# Mutations in a minibinder against a bacterial UPF0033 domain-containing protein

Target, a bacterial UPF0033 domain-containing protein: MQHQHSLDARGLLCPQPLIQTRRLLKTLQAGERFQVIVDNDIAHLNLMSFFADQGMNPECVAEGGEWQISATCQKSGSQAGMTASDVQAEVPSTESGLKTPVSNTEYVVVLNSDCMGQGDDELGSLLIKGYLNTLKEIDNRPSSIILYNGGARLAAKGSGADSALQALEAQSVDIIVCGACVDFFELQGQLAAGRISNMYDIAEKVAAAGHVVYP

Starting binder, 70 residues: SEDEERYFRLLMKSFEQFLDFLERYFERLEGDGGEDDDFEDYDAEELIEVREWFMRRLRRFLRRQAEERQ

Predicted structure:
């Protein structure tokens, strides 16, 4: 695309390239060509997937660690905020055994690291342990705590968070540890709390929650 | 396979980036607007829509993985 509608999303991380691309599309009419430039594999993957979901059949030129993604704007399926149903069941849903009562007050905590926040790792480690200890003391506890990536290490014996997680589990909080992360961090047999599950179960829990907390 | 493993790793990194962005976004809402970035340009509706799209995509991938284990 020469000089029509172009978005430079280099230097941006998920979800920013996608959000800005959606904003660009809101300014376009069906049939207009556009281009988005990204500089990382994740943004490339996400945008290609998004354009495919929109039926745009994107074209991509990769050069020098950058991707120039071009497509033709289409307005038929997913205009901003007008999706009557976000459940486009491309894969039949497995409802048996996964049906839980819907509650607007139910929330899930997702921990993807054994440190809270960014910056100082020692402070972040103390903060996440303090957070978990606080959760066991309050009345409005989450229905589930999901541990994946680095967060899976919090459930390991001797992590410093293991007793807080055990106490939460004893209080009926569902502690869920991503099995792929257990394999990656070699935690087989070393978990002090929680049940091993997969990203499918995790995704369903997150999708069914009234709120998702990422501290 | 190597292609599926690479795709899974990219998907996990994408999920991590998204959750990290949400953390910073909510911290700025509580901290009365940070002075060192442009996060106030994004509103909650945009974030919810992108989260829903991402979760649908993640759910599709993970469901296919579960079926392959059958």
């Amino acid at each position: 695309m020469q000089h029509q509608h172009s978005l430079d999303a280099r230097g941006l991380l998920c979800p920013q390239p996608l959000i800005q691309t959606r904003r660009l599309l809101k300014t376009l009419q069906a049939g207009e060509r556009f281009q988005v430039i990204v500089d990382n594999d994740i943004a490339h993957l996400n945008l290609m997937s998004f354009f495919a979901d929109q039926g745009m059949n994107p074209e991509c030129v990769a050069e020098g660690g950058e991707w120039q993604i071009s497509a033709t704007c289409q307005k038929s399926g997913s205009q901003a905020g007008m999706t009557a149903s976000d459940v486009q069941a491309e894969v039949p849903s497995t409802e048996s055994g996964l049906k839980t009562p819907v509650s607007n007050t139910e929330y899930v905590v997702v921990l993807n690291s054994d440190c809270m926040g960014q910056g100082d790792d020692e402070l972040g480690s103390l903060l996440i342990k303090g957070y978990l200890n606080t959760l066991k003391e309050i009345d409005n506890r989450p229905s589930s705590i999901i541990l994946y990536n680095g967060g899976a290490r919090l459930a390991a014996k001797g992590s410093g968070a293991d007793s807080a997680l055990q106490a939460l589990e004893a209080q009926s909080v569902d502690i869920i540890v991503c099995g792929a992360c257990v394999d990656f961090f070699e935690l087989q047999g070393q978990l002090a709390a929680g049940r091993i599950s997969n990203m499918y179960d995790i995704a369903e829990k997150v999708a069914a929650a009234g709120h998702v907390v990422y501290p | 396979s190597e292609d599926e493993e690479r795709y899974f790793r990219l998907l996990m990194k994408s999920f991590e980036q998204f959750l990290d962005f949400l953390e910073r976004y909510f911290e700025r809402l509580e901290g009365d607007g940070g002075e060192d970035d442009d996060f106030e340009d994004y509103d909650a509706e945009e974030l919810i829509e992108v989260r829903e799209w991402f979760m649908r995509r993640l759910r599709r991938f993970l469901r296919r993985q579960a079926e392959e284990r059958q």

The site combined a nonpolar patch (target Leu13, Cys14, Pro15, Leu18, Ile19 and Phe50) with basic Arg22 and Arg23, polar Asn46 and Ser49, and acidic Asp53. The binder met it with two helices and their connecting loop.

All structures were modeled, and every outcome is a prediction from those models rather than a measurement. Each variant was built on and compared with the template, the best design up to that point.

## Variant 1: Arg60 to Ile

Binder Arg60, in helix 2, formed a salt bridge with target Asp53. Its mutation to Ile was disfavored by the calculation and dropped. Ile60 made no lasting contact, and in the shifted binder Arg57 took over Asp53 but lost its hydrogen bond to target Asn46. One arginine probably could not replace two.

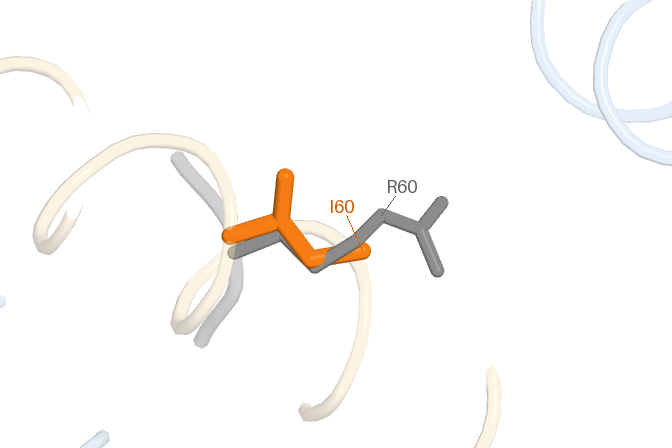
Arg60 to Ile, with the old side chain gray and the new one orange; target residues, blue in other close-ups, are too distant to appear. In every panel, a dashed line is a polar contact in that particular model; a bond that most other predictions lack is treated as absent in the text.

## Variant 2: Trp53 to Phe

In helix 2, binder Trp53 lay against target Leu18, Asn46, Ser49 and Phe50 and hydrogen-bonded to target Asp53. Phe was predicted to boost binding, and this variant became the template. The smaller ring kept the Leu18, Ser49 and Phe50 contacts, while the binder resettled, bringing its Phe8 against target Cys181 and Phe184 and its Phe15 against target Met199. Better nonpolar fit apparently outweighed the lost hydrogen bond.

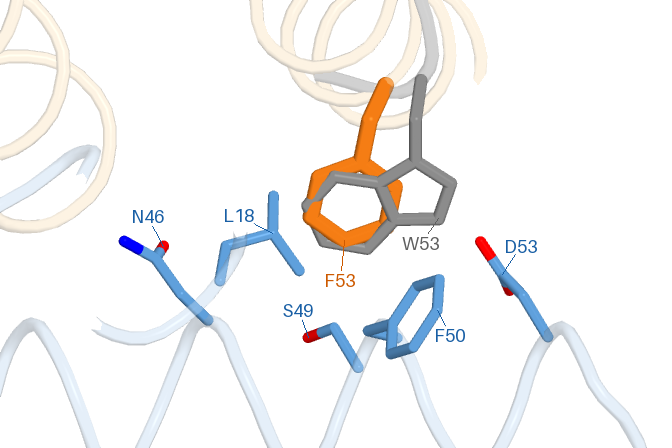
Trp53 to Phe among target Leu18, Asn46, Ser49, Phe50 and Asp53.

## Variant 3: Leu29 to Glu and Arg57 to Asp

Binder Leu29, in helix 1, had no regular partner, whereas Arg57, in helix 2, touched target Ser49 and hydrogen-bonded to Asn46. The calculation strongly disfavored the pair, which was discarded. Glu29 stayed unengaged, Asp57 bonded only to Ser49, and binder Arg9 came near the like-charged target Arg153. A short acid plausibly suited the surroundings of target Asp53 poorly, although neither mutation was tested alone.

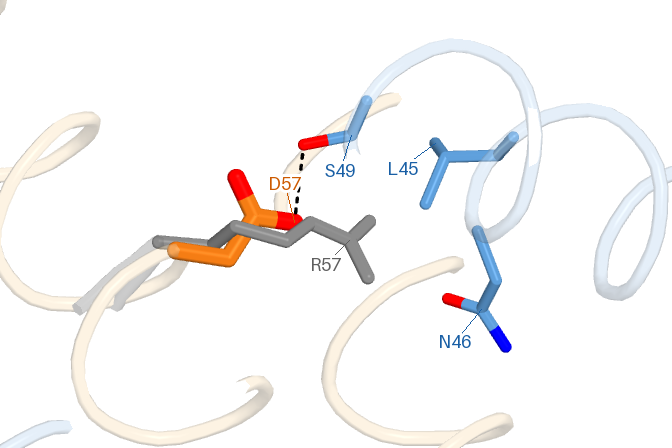
Arg57 to Asp beside target Leu45, Asn46 and Ser49.

## Variant 4: Glu5 to Tyr and Tyr7 to Arg

Early in helix 1, binder Glu5 grazed target Phe184 and Tyr7 rested on target Leu45. This variant was a poorer predicted binder and was not kept. Tyr5 found no partner, Arg7 only brushed Leu45, and binder Phe8 left target Cys181 and Phe184. Reduced nonpolar contact may have contributed, through either mutation.

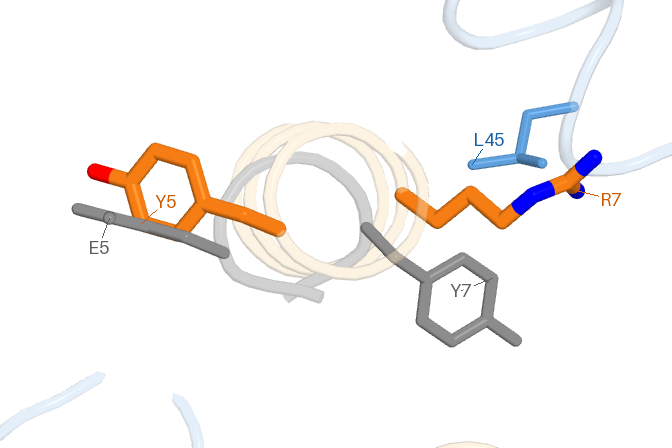
Glu5 to Tyr and Tyr7 to Arg, with target Leu45.

## Variant 5: Phe61 to Arg

Binder Phe61, in helix 2, sat against target Phe184. Arg was predicted to diminish binding greatly, so Phe remained. Arg61 held no stable contact, suggesting that the aromatic pairing mattered in this template.

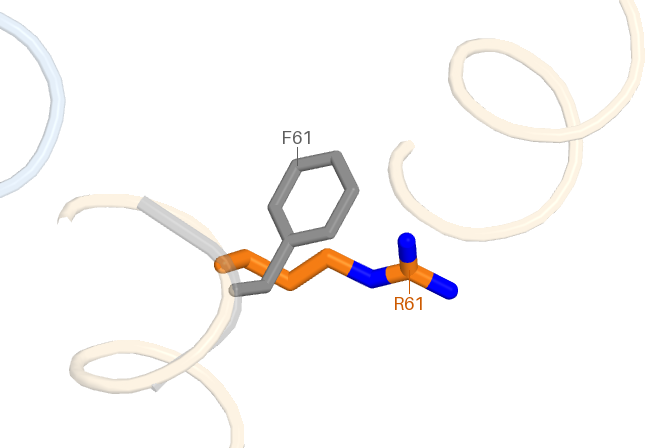
Phe61 to Arg, with no target residue near enough to show.

## Variant 6: Gln17 to Ile

From helix 1, binder Gln17 touched target Leu13, Cys14 and Ile42 and hydrogen-bonded to the Cys14 backbone. Ile gave a much poorer predicted binder and was rejected. It retained only nonpolar contact with Cys14, and the binder moved, losing contacts at its Phe8 and Glu16. The branched side chain cannot form the hydrogen bond and probably lacked the necessary reach.

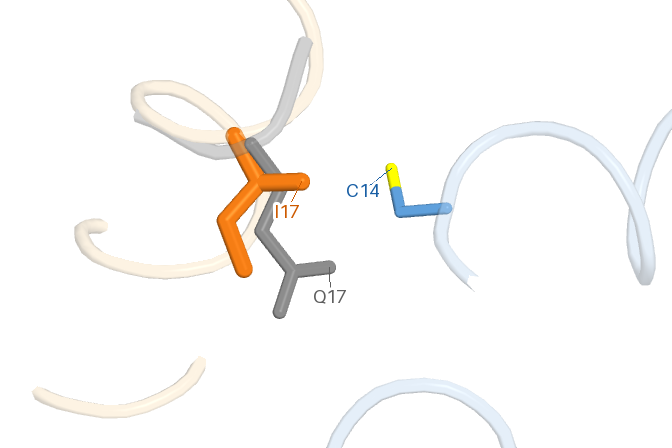
Gln17 to Ile next to target Cys14.

## Variant 7: Ile48 to Arg

Binder Ile48, in helix 2, contacted target Ser93, outside the main site. The mutation was predicted to be harmful and was not retained. Arg48 merely skimmed target Ser96, Gly97 and Leu98, and binder Glu49 stopped packing against target Arg22. The glancing contacts apparently did not repay these losses.

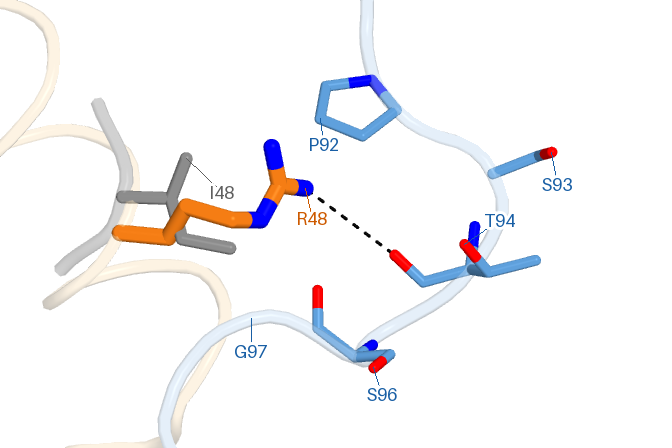
Ile48 to Arg near target Pro92, Ser93, Thr94, Ser96 and Gly97.

## Variant 8: Leu11 to Ala and Ile48 to Arg

Binder Leu11, in helix 1, had no persistent target contact, while Ile48 touched target Ser93. The combination was disfavored by the calculation, leaving the template unchanged. Ala11 lightly met target Leu45 and Arg48 was unengaged. Binder Glu49 gained a salt bridge to target Lys26, but helix 1 lost contacts with target Asn112, Cys181 and Met199. Arg48 may have contributed, given its result alone; the role of Ala11 was unresolved.

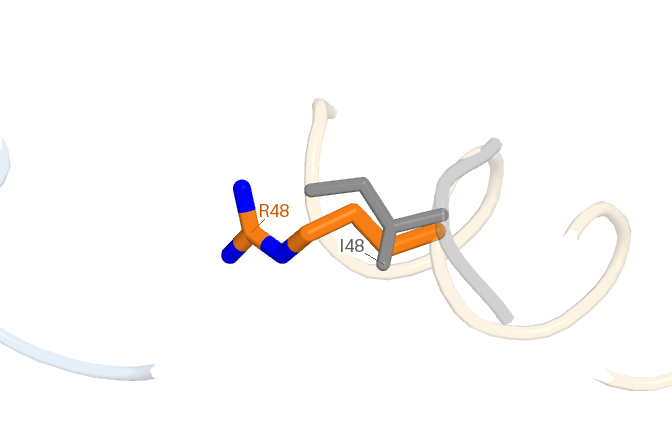
Ile48 to Arg, with no target residue within drawing range.

## Variant 9: Tyr7 to Asn and Leu19 to Arg

In helix 1, binder Tyr7 contacted target Leu45, and Leu19 lay against target Ile202, Ala203 and Val206. Together the mutations were predicted to be helpful, and both entered the template. Asn7 kept the Leu45 contact, Arg19 had no fixed partner, and the shifted binder brought its Phe21 against target Gln16. Binder Phe8 and Glu16 lost contacts, so the interface did not readily explain the gain, and neither mutation could be credited alone.

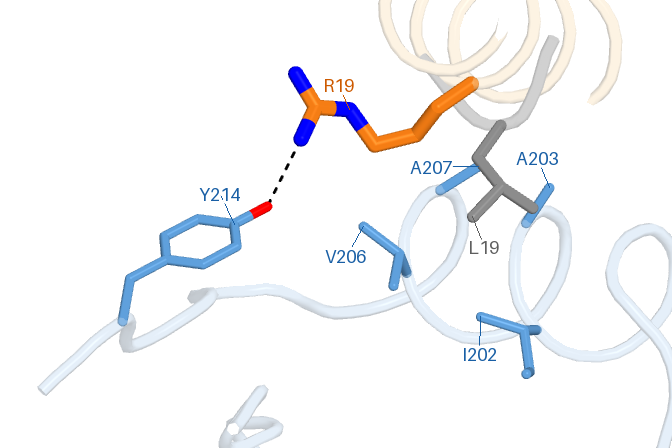
Leu19 to Arg with target Ile202, Ala203, Val206, Ala207 and Tyr214.

## Variant 10: Glu23 to Arg and Asp38 to Glu

Neither binder Glu23, in helix 1, nor Asp38, in the loop, consistently reached the target. Predicted binding was about unchanged, and the template stood. Arg23 formed a salt bridge with target Glu137, while Glu38 stayed free. The binder also adopted a different orientation, which may have offset the new bridge.

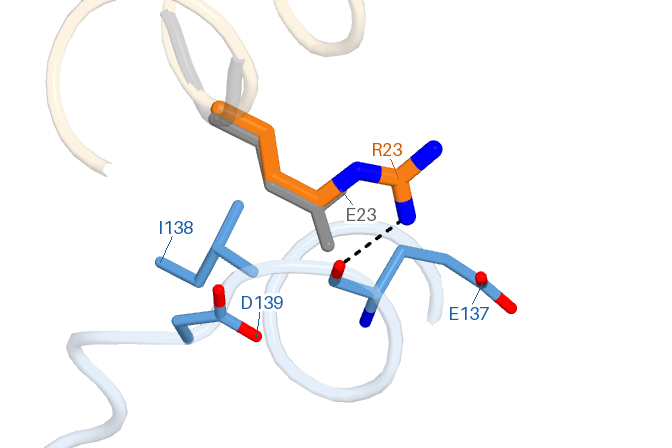
Glu23 to Arg near target Glu137, Ile138 and Asp139.

## Variant 11: Val50 to Thr

Binder Val50, in helix 2, nestled against target Leu18 and Ile19. Thr was predicted to be harmless but offered no advance and was not adopted. It touched target Pro15 and hydrogen-bonded to target Arg22, which lost its salt bridge to binder Glu49 and lay near binder Arg56. Gains and losses probably canceled.

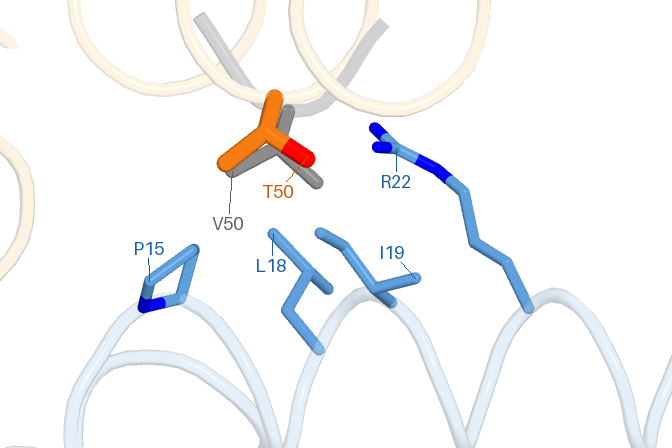
Val50 to Thr among target Pro15, Leu18, Ile19 and Arg22.

## Variant 12: Ile48 to Thr and Arg63 to Asn

In this template, binder Ile48 and Arg63, both in helix 2, lacked stable target contacts. The calculation neither favored nor disfavored the pair, which was set aside. The binder shifted, but both new residues remained unengaged, consistent with tolerance outside the interface.

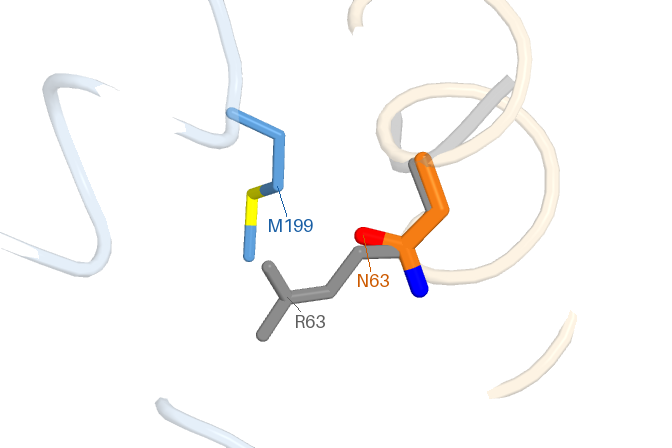
Arg63 to Asn, with target Met199.

## Variant 13: Phe18 to His and Ala66 to Leu

Binder Phe18, in helix 1, rested on target Pro15; Ala66, in helix 2, had no partner. These mutations were predicted to diminish binding and were dropped. His18 still met Pro15, Leu66 stayed free, and binder Arg56 gained a salt bridge to target Asp53. The contacts gave no clear cause, though a more polar ring may have suited the proline less well.

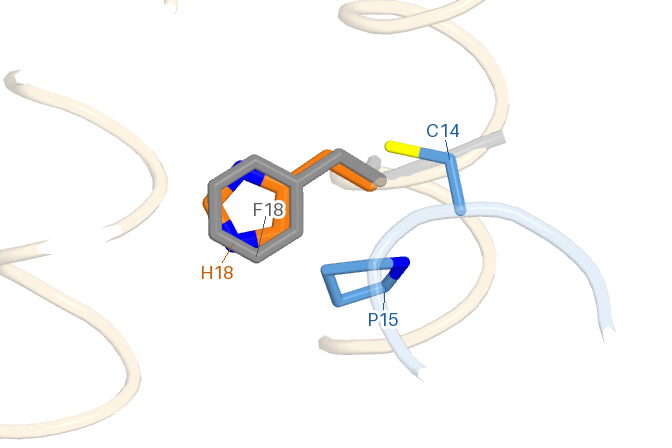
Phe18 to His beside target Cys14 and Pro15.

## Variant 14: Phe61 to Arg

Binder Phe61 no longer held a target contact in the current template. Here Arg was predicted to be harmless, though it was not carried forward. Arg61 was also unengaged; binder Leu10 gained target Ile42 and binder Val50 lost target Ile19. The contrast with variant 5 suggested that the ring mattered only while it reached target Phe184.

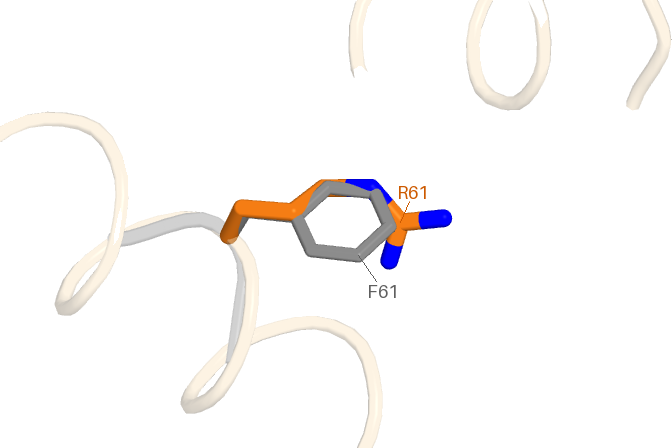
Phe61 to Arg, with no target residue close enough to display.

## Variant 15: Glu46 to Ser and Glu49 to Ile

In helix 2, binder Glu46 and Glu49 formed salt bridges with target Arg23 and Arg22, respectively. Replacing both produced a poorer predicted binder, which was not kept. Ser46 hydrogen-bonded to Arg22, and Ile49 touched target Arg22 and Met82. These neutral contacts probably could not substitute for the charge pairing.

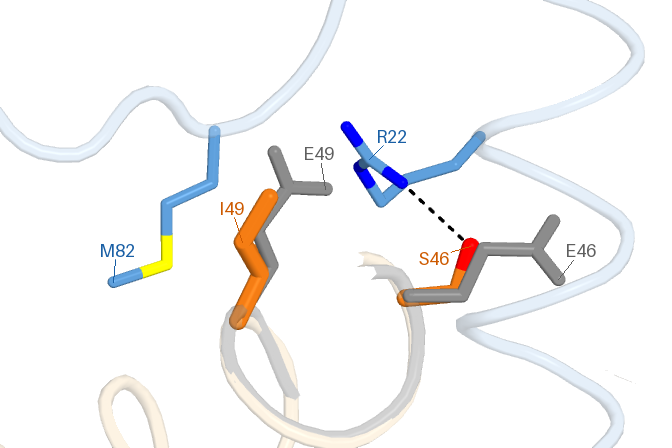
Glu46 to Ser and Glu49 to Ile, with target Arg22 and Met82.

## The final design

Variant 9 was the best design and a far better predicted binder than the start, with a confidently modeled interface. It carried Tyr7 to Asn, Leu19 to Arg and Trp53 to Phe.

Final sequence: SEDEERNFRLLMKSFEQFRDFLERYFERLEGDGGEDDDFEDYDAEELIEVREFFMRRLRRFLRRQAEERQ

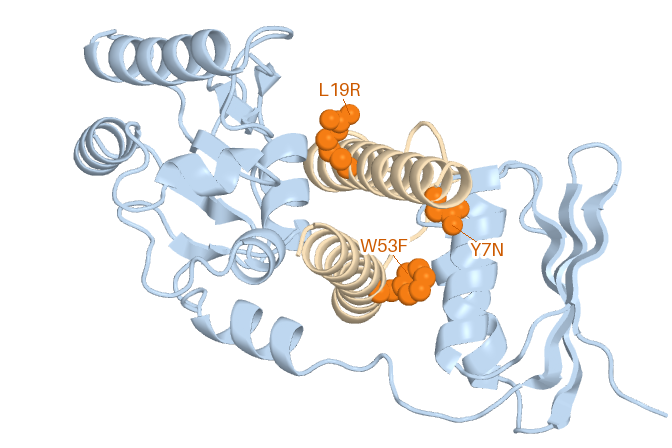
The final complex, with the target pale blue, the binder pale orange and side chains that differ from the start as orange spheres.

## What the target wants from a binder

The predictions favored a nonpolar center, with Phe rather than Trp at binder position 53 against target Leu18 and Phe50. Binder Val50, Phe54, Phe18 and Phe21 covered the adjoining patch, although Thr was tolerated at 50. At position 17, they strongly preferred Gln, which reached the target Cys14 backbone, to Ile.

Around this center, they favored complementary polar residues: binder Glu46 and Glu49 opposite target Arg23 and Arg22, binder Arg57 at target Asn46, and binder Arg60 at target Asp53. Binder Asn7 and Arg19 were favored together but never separated.

Designs that removed those charge pairs or the backbone hydrogen bond were disfavored, as was Arg at binder position 48 or 61 when the original nonpolar residue touched the target. Such edge contacts changed as the binder moved, so they need rechecking in each new template.